Q: The target is the Holliday junction branch migration complex subunit RuvA from Coxiella burnetii.

Target sequence: MIGHLRGIIVEKQPPYLLLEVAGVGYEITAPLSTFYHLPEPQEEILLYTHLIVREDAHTLYGFHNDHERRLFRALIKVNGVGPKLALAILSGIGPDEFVHCVLNQNIDQLVRIPGVGRKTAERLVIETKDGLSRWHTNDTPSPEGLRSSNTQPTQDAISALMALGYKPQEAKRAIDAIQKPDLSAETLIRLALKQMVLGT

Starting minibinder: GREERRRIAFRKELRYRLVEIIDRLEDLERRVSPRTREQFERVDRTFAFLLYHLIRLHNRGESAGDFKPEIDEPLESIEESLDALAEAVRRQ

This is the structural model for those sequences.
């Protein structure tokens, strides 16, 4: 069992990366949140890992912290949820907001995750709720906490605008023009997008 | 070429759809009562998840144009939820 790897990033093409450890290159599949925390090439990183062994393949999944790895392990135990869907959940909604949705039995929010239908959402709530309840005191955020914590709001807002086809300079100018402190990435995106599409 | 132009057109249309949703949410926020407040907050939170999804798409090296079904499906669901919320607000 490979529990963690410490090495140097040689190549990254999300959701894949190549981690070199003592001359051995490990092909690792990771959620987007792990890629947000990767250092520059040639810098050392510690990844928490989960190995899945099949007759025809070995697949190594990597996470920037143990919190996301524990959630991944809980997800893949749910009937109808394999590693690919588990990564999509972690990449789309993020671990803390997913836990919030499950603990509040918010089926309607869960079905909005790509690849998650109502039956899968119901199984997620039923089968993961008890395993996730201990996160309530220390690790489970509110929606407000997700909107304000562990993010780089300005850079995240610029990224969203670029996904919509704006050039980096356009996106940066629009975000800089808002000039309000302590806004979440989502609020910045909402304000900037209105300004860019409708004008001021 | 031609494929790039299609992606550009989709991203431009998406911008307008997103702004319409933002405007509708702002209007409904001013009009909800305690009975409809929870429904409003669910739709608003779902839209926030879509915005965070756009961030993650970009960080994967992708654009909205490459994942049209992945964006259109949640977007249509949000638009339907807004219609339902607007009806609930009219009845309060």
């Amino acid at each position: 069992m490979i529990g963690h790897l410490r090495g140097i990033i040689v190549e990254k093409q999300p959701p894949y990366l190549l981690l070199e450890v003592a001359g051995v290159g490990y092909e690792i599949t990771a959620p987007l949140s792990t890629f947000y925390h990767l250092p520059e090439p040639q810098e050392e990183i510690l990844l928490y890992t989960h190995l899945i062994v099949r007759e025809d393949a070995h697949t190594l999944y990597g996470f920037h912290n143990d919190h996301e790895r524990r959630l991944f392990r809980a997800l893949i135990k749910v009937n109808g949820v394999g590693p690919k869907l588990a990564l999509a959940i972690l990449s789309g909604i993020g671990p803390d907001e997913f836990v919030h949705c499950v603990l509040n039995q918010n089926i309607d929010q869960l079905v909005r995750i790509p690849g998650v239908g109502r039956k899968t959402a119901e199984r997620l709530v039923i089968e993961t709720k008890d395993g996730l309840s201990r996160w309530h005191t220390n690790d489970t955020p509110s929606p407000e906490g997700l909107r304000s914590s562990n993010t780089q709001p300005t850079q995240d807002a610029i990224s969203a605008l670029m996904a919509l086809g704006y050039k980096p300079q356009e996106a940066k100018r629009a975000i800089d023009a808002i000039q309000k402190p302590d806004l979440s990435a989502e609020t910045l995106i909402r304000l900037a997008l209105k300004q860019m599409v409708l004008g001021t | 070429g031609r494929e790039e132009r299609r992606r550009i057109a989709f991203r431009k249309e998406l911008r307008y759809r997103l702004v319409e949703i933002i405007d509708r949410l702002e209007d409904l926020e001013r009009r909800v009562s305690p009975r409809t407040r929870e429904q409003f907050e669910r739709v608003d939170r779902t839209f926030a998840f879509l915005l965070y999804h756009l961030i993650r798409l970009h960080n994967r090296g992708e654009s909205a144009g490459d994942f049209k079904p992945e964006i259109d499906e949640p977007l249509e669901s949000i638009e339907e939820s807004l219609d339902a919320l607007a009806e609930a607000v009219r009845r309060q």

All structures and binding effects here are predictions from modelled interfaces, not measurements.

In the first round, does the binder variant F49W/L54Q/R56T favour or disfavour binding?

A: It is predicted to disfavour binding. The binder shifts, with W49 settling against target S91, G92 and I93. Binder position 54 trades nonpolar contact with target A160 and L164 for a hydrogen bond to Y36, while position 56 leaves target L32 and Y36 for D156. The lost packing may outweigh what tryptophan adds.

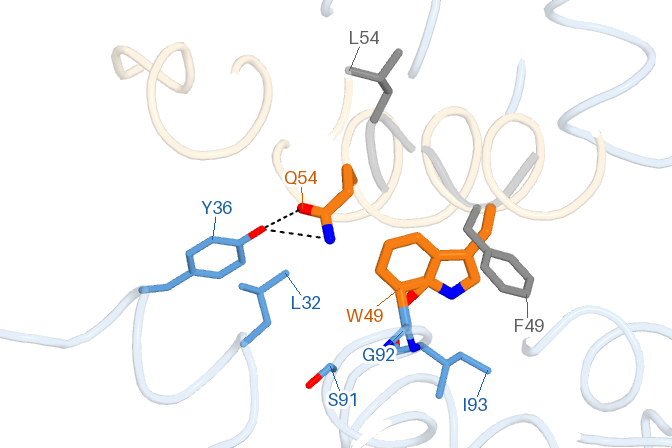
F49W and L54Q near target Y36, S91, G92 and I93, with the old binder overlaid on the new pose, old side chains gray, new ones orange and target residues blue. Only one of the repeated predictions is pictured each time, with dashes for its possible hydrogen bonds; the discussion ignores those that don't recur across predictions.

Q: Would R15Y/L18I/R60V be worth keeping?

A: No, predicted binding declines sharply. Originally, binder R15 hydrogen-bonds to the target's L164 backbone, binder L18 rests on target L164 and L193, and binder R60 has no stable partner. The variant cannot be placed reliably, so its contacts offer no explanation.

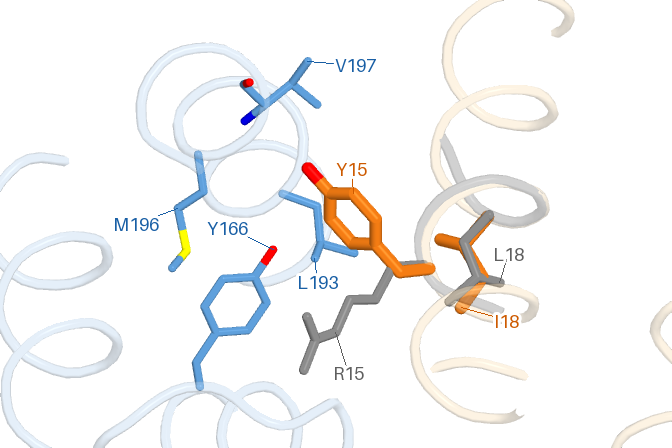
R15Y and L18I, with target Y166, L193, M196 and V197.

Q: What does R11F/R15F/D23Y do to binding?

A: It greatly impairs predicted binding. The swaps replace both binder arginines beside target L164 and the aspartate that pairs with target K194. Aromatic rings cannot reproduce that salt bridge, a plausible cost, though the new pose is too uncertain to interpret.

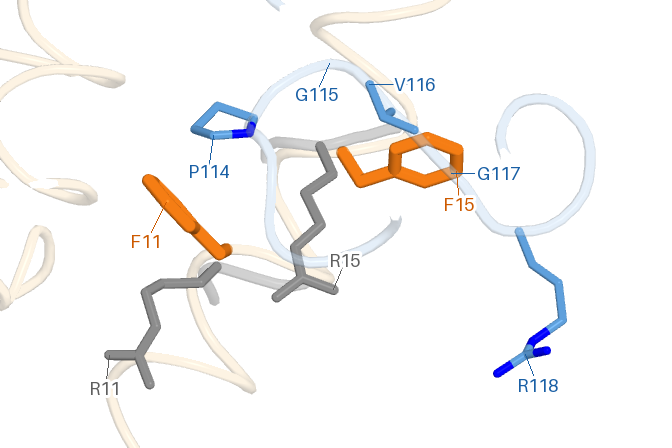
R15F and R11F, with the target stretch from P114 to R118.

Q: What does R15I/F49Y/I55V do to the strength of the complex?

A: It weakens the modelled complex. Binder Y49 gains packing around target L32, S91 and P114, but binder I15 lacks arginine's hydrogen bond to target L164. The binder's smaller V55 keeps target D156 while losing the nonpolar A160 and I189.

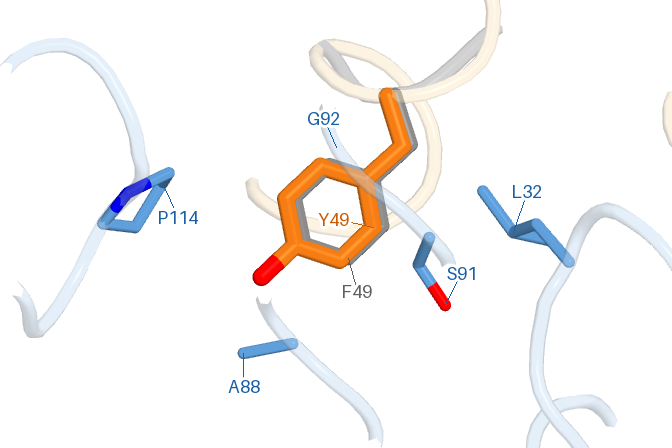
F49Y, with target L32, A88, S91, G92 and P114.

Q: Is R11L/Y52E/R56Y affinity-enhancing, affinity-reducing or neutral?

A: Affinity-reducing, by prediction. In a shifted pose, binder E52 puts a negative charge beside target E186, which probably repels it. Binder Y56 still meets target L32 and Y36 but loses the hydrogen bond to the G92 backbone.

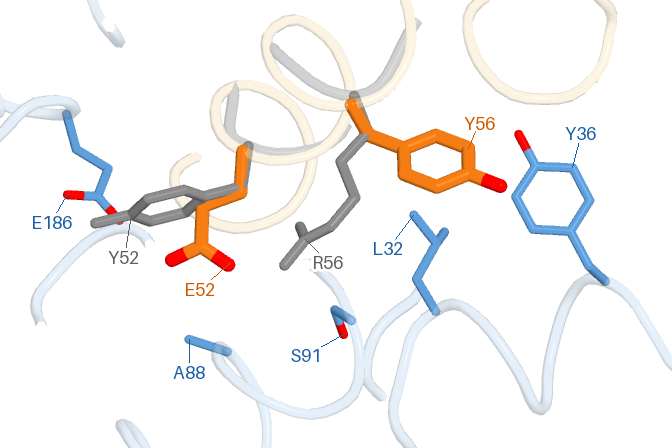
R56Y and Y52E, with target L32, Y36 and E186.

Q: Does L14M/R15D/S63F favour or disfavour binding?

A: It disfavours computed binding. The pose moves, although binder M14 stays on target L164. Binder D15 hydrogen-bonds to target Y166 in place of the L164 backbone, and binder F63 only grazes the target, as serine does, so its ring seems to offer little compensation.

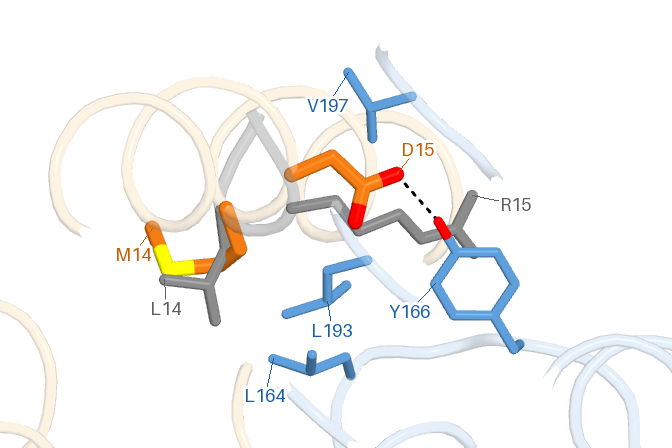
R15D and L14M, with target L164, Y166, L193 and V197.

Q: If E26Q/T46Q/H58L were adopted, would it be worth keeping?

A: No, predicted binding falls steeply. Binder position 26 exchanges its salt bridge to target K194 for a hydrogen bond, position 58 moves onto target L164, and position 46 makes only glancing contacts. As the binder shifts, its R11 and L14 come off target L164, suggesting a disrupted hold on that patch.

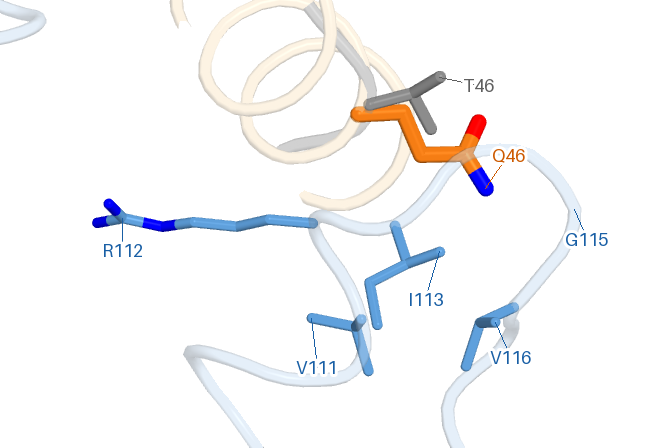
T46Q, with target V111, R112, I113, G115 and V116.

Q: Explain what I55N/R56V/H58L does to binding.

A: It probably impairs binding, though this prediction is uncertain. The binder's polar N55 gives up isoleucine's packing on target D156, A160 and I189, and binder V56 retains only target G92. Binder L58 touches target A163 in the altered pose. Reduced nonpolar contact is a possible cause.

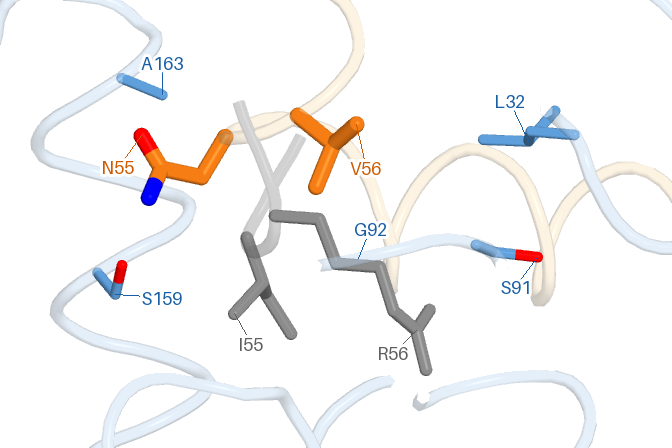
R56V and I55N, with target L32, G92, S159 and A163.

Q: How does T46Q/A48N/R56I affect the strength of the complex?

A: It is predicted to strengthen it, and this variant replaces the start as the running best. Binder Q46 reaches target Y16, where threonine has no steady partner. Binder N48 keeps alanine's contact with target E186 and adds a hydrogen bond to R190. Binder I56 holds target L32 and exchanges Y36 and G92 for P114, suitably nonpolar company. No swap can be credited alone.

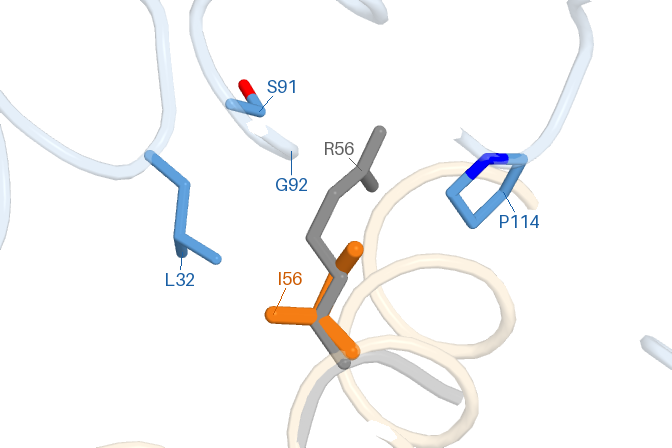
R56I, with target L32, S91, G92 and P114.

Q: How would you classify Y52Q/H58G/E70M for affinity?

A: As affinity-enhancing in the model, so these swaps also carry forward. Binder position 52 leaves target A88, S91 and P114 to hydrogen-bond with E186, a good partner for a neutral amide. Binder M70 lies against target F35 and Y36, whose rings plausibly suit methionine better than glutamate. Binder G58 surrenders most of histidine's contact, a loss this combination tolerates.

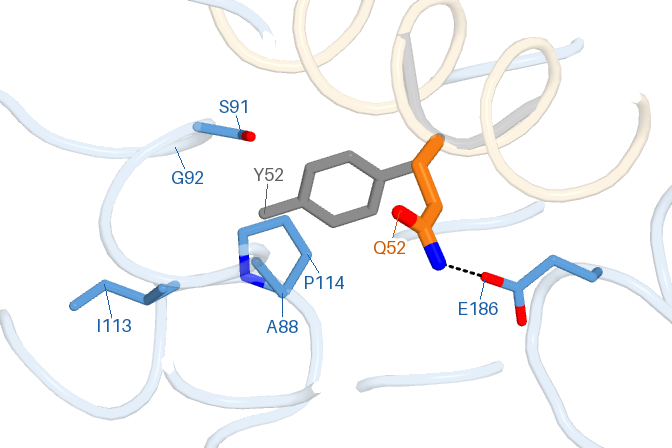
Y52Q, with target A88, S91, P114 and E186.

Q: Does R15A/M70E/S77D favour or disfavour binding?

A: It is expected to disfavour binding relative to the new running best. Binder A15 cannot make arginine's hydrogen bond to target L164, and restoring binder E70 loses target F35. Binder D77 stays against target Q13, so the first two swaps look the likelier causes.

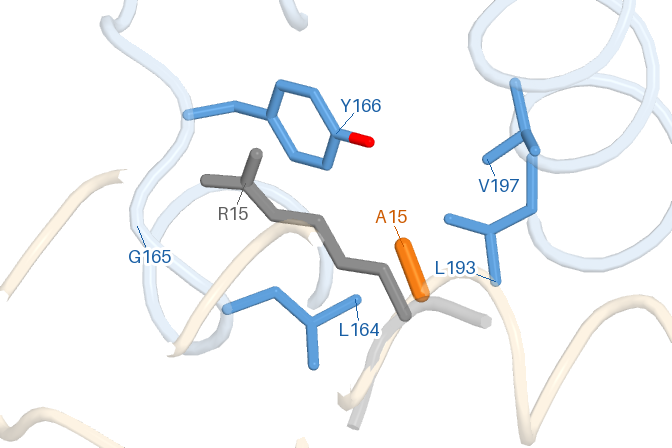
R15A, with target L164, Y166, L193 and V197.

Q: Would R45I/L54M/I56T be worth adopting?

A: Not especially; predicted binding barely changes, and the running best stands. Binder M54 covers target A160 and L164 as leucine does. Binder I45 replaces a hydrogen bond to target Y16 with packing on P15 and Y16, while binder position 56 moves from target S91 and G92 to L32. These look like even trades.

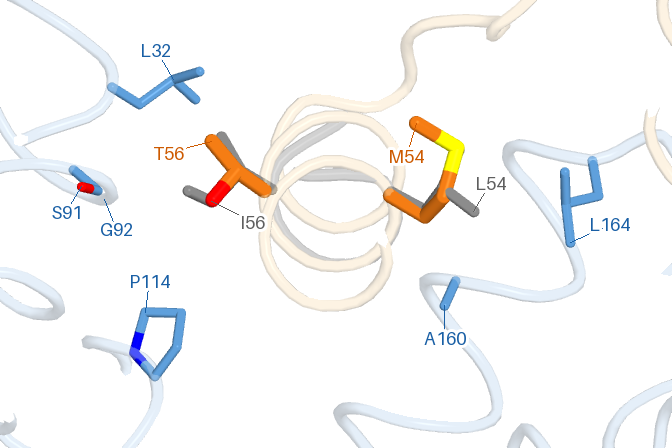
L54M and I56T, with target L32, S91, G92, A160 and L164.

Q: What does L51H/G58N/S81D do to binding?

A: It severely impairs modelled binding. Binder H51 keeps target I189 but loses E186, and binder D81 loses a faint contact with target Q13. Binder N58 gains a hydrogen bond to the target's S159 backbone, yet the pose shifts. Polarity at 51 or bulk at 58 may disturb the fit.

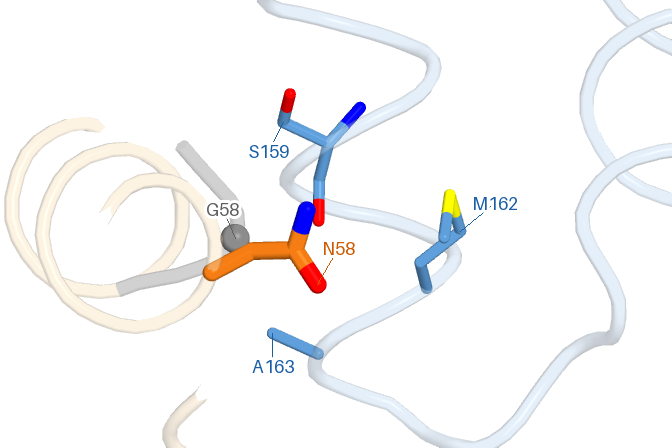
G58N, with target S159, M162 and A163.

Q: What does R15F/V19N/A64K do to the strength of the complex?

A: Weakens it, by prediction. Binder F15 leaves target L164 for L193, M196 and L198. Binder N19 hydrogen-bonds to the target's L193 backbone but forfeits valine's packing on K194, V197 and L198. Binder position 64 loses its backbone bond to target A163, and binder D23 its salt bridge to target K194.

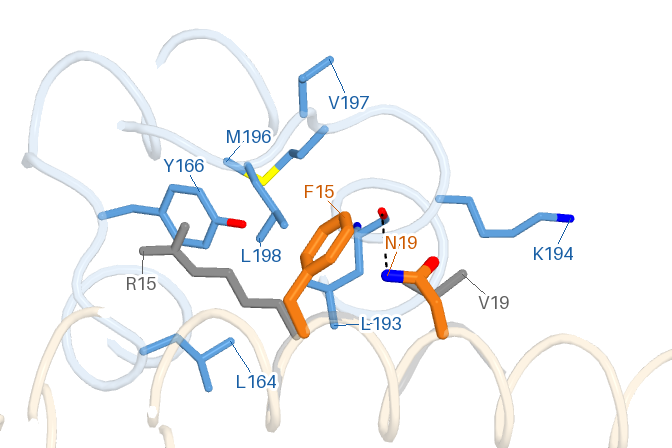
R15F and V19N, with target L164, L193, K194, M196 and L198.

Q: Is R15Y/Q52R/P74L affinity-enhancing, affinity-reducing or neutral?

A: Neutral in the prediction, so it is not carried forward. Binder Y15 hydrogen-bonds to the target backbone at L193 and M196 instead of L164, perhaps compensating for arginine. Binder position 52 gives up target E186 for P114, and binder L74 keeps proline's contact with target P14.

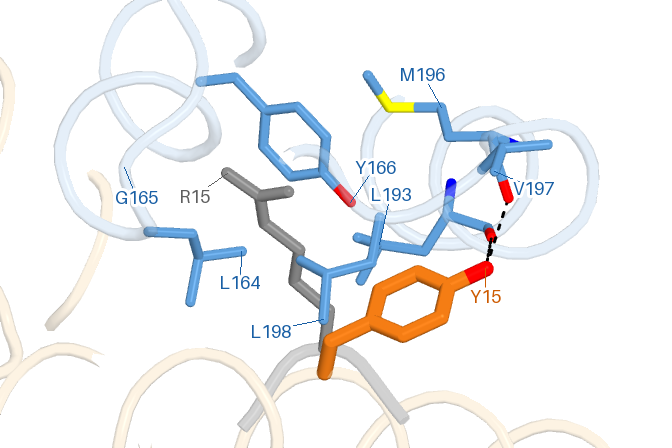
R15Y, with target L164, L193, M196 and L198.

Q: Does R11Q/R45N/P74M favour or disfavour binding?

A: It favours predicted binding and becomes the running best. Binder Q11 stays on target L164, letting go of G165 and adding a hydrogen bond to the A163 backbone. Binder N45 preserves the bond to target Y16, and binder M74 the contact with target P14. Binder N59 also gains a bond to the target's R112 backbone. These added bonds may explain the gain, but no swap is isolated.

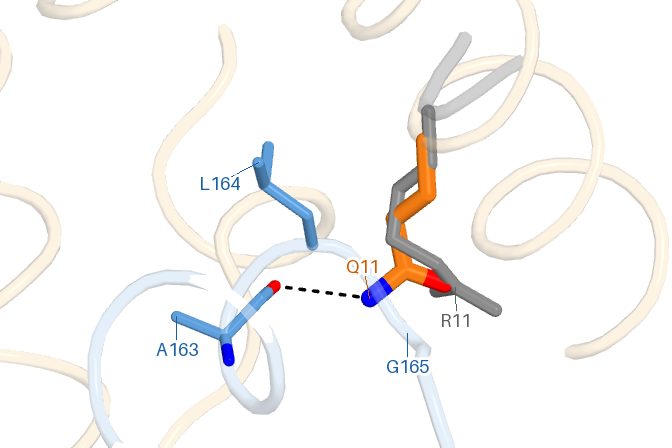
R11Q, with target A163, L164 and G165.

Q: Would I22D/A64M/S77L be worth keeping?

A: Not especially; computed binding hardly moves, so it is set aside. Binder D22 forms salt bridges with target R190 and K194 but loses isoleucine's contact with L193. Binder M64 touches target A163 without the backbone bond, and binder L77 meets target K12. The gains may simply offset the losses.

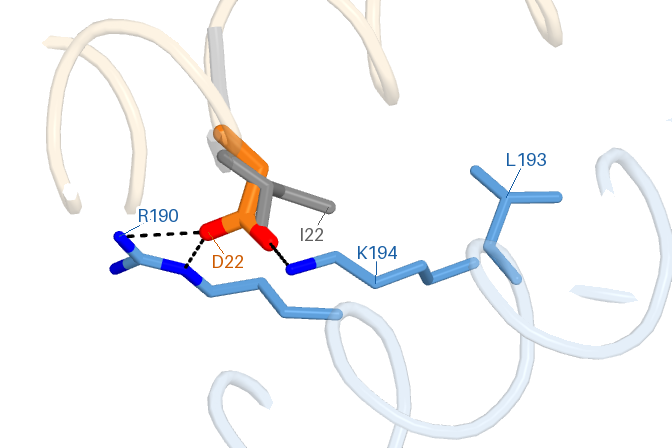
I22D, with target R190, L193 and K194.

Q: Explain what R15L/N45W/A64T does to binding.

A: It leaves predicted binding about unchanged, and the running best stays. Binder W45 spreads over target P15, Y16, T29, K84 and L87, binder L15 lies against target Y166, L193 and V197, and binder T64 keeps the backbone bond to target A163. Hydrogen bonds from binder positions 11, 15 and 45 disappear, possibly cancelling the extra packing.

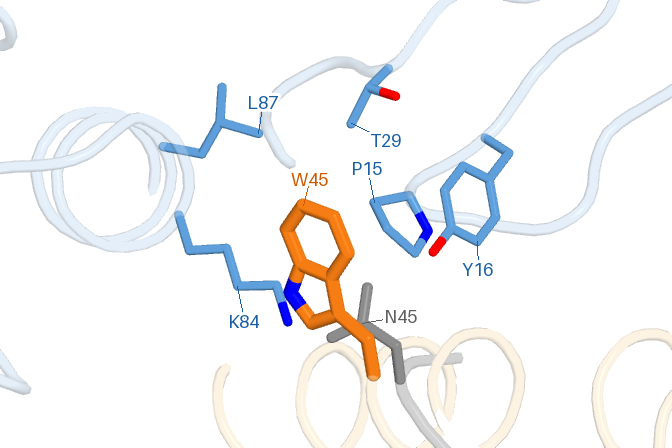
N45W, with target P15, Y16, T29, K84 and L87.

Q: How does Q11L/I56Q/L57M affect the strength of the complex?

A: It weakens the predicted complex. Binder L11 still touches target L164 but cannot make glutamine's bond to the A163 backbone. Binder Q56 keeps the same target neighbours, S91, G92 and P114, while binder position 57 still only brushes target A163. The missing hydrogen bond is a plausible contributor.

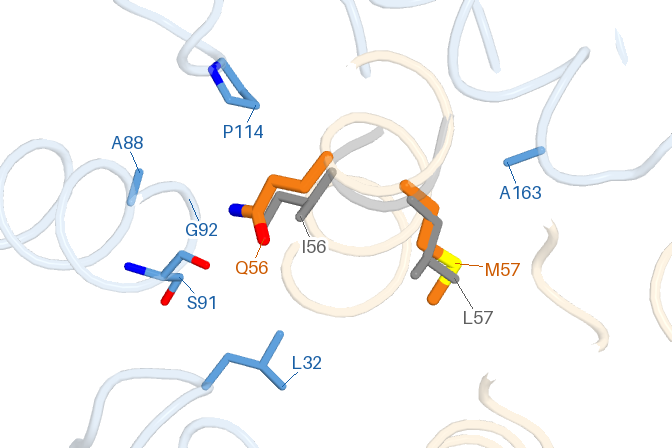
I56Q and L57M, with target S91, G92, P114 and A163.

Q: Which design is best overall?

A: The one from round 16, predicted to bind far better than the start. It carries R11Q/R45N/T46Q/A48N/Y52Q/R56I/H58G/E70M/P74M.

Final sequence: GREERRRIAFQKELRYRLVEIIDRLEDLERRVSPRTREQFERVDNQFNFLLQHLIILGNRGESAGDFKPMIDEMLESIEESLDALAEAVRRQ

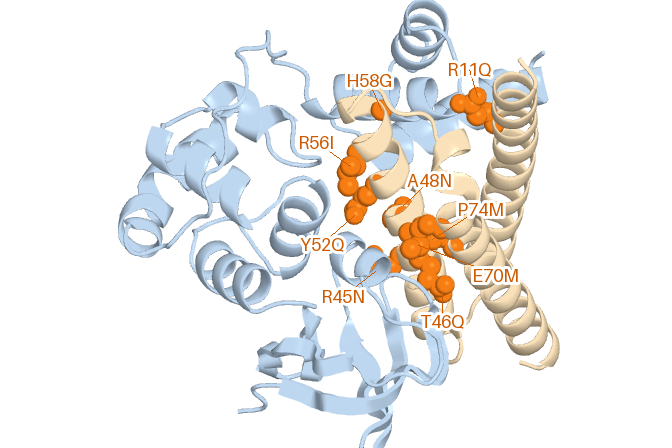
The final complex, with the target pale blue, the binder pale orange and side chains that differ from the start as orange spheres.

Q: What does this target want from a binder?

A: The predictions favour a nonpolar core, with binder L14, L18 and L54 around target L164, binder V19 by target L193 and V197, and binder L51 and I55 on target I189. A second patch sets binder F49, F67 and M70 around target F35 and Y36, with binder I56 on target P114.

Around these, they favour matched polar groups: acidic binder D23 and E26 facing target K194, and binder D44 facing target R190. Amides at binder positions 11, 48 and 52 hydrogen-bond to the target's A163 backbone, R190 and E186, respectively. Arginine suits binder position 15, although tyrosine and leucine are tolerated in some combinations, and glycine suffices at 58.

Because the swaps come in groups, the cautions are inferences. The predictions argue against polar replacements at binder positions 19, 51, 54 and 55, leucine at 11, and an acid at 52 beside target E186. Extra bulk or new salt bridges bring no predicted gain when they come with comparable losses in existing contacts.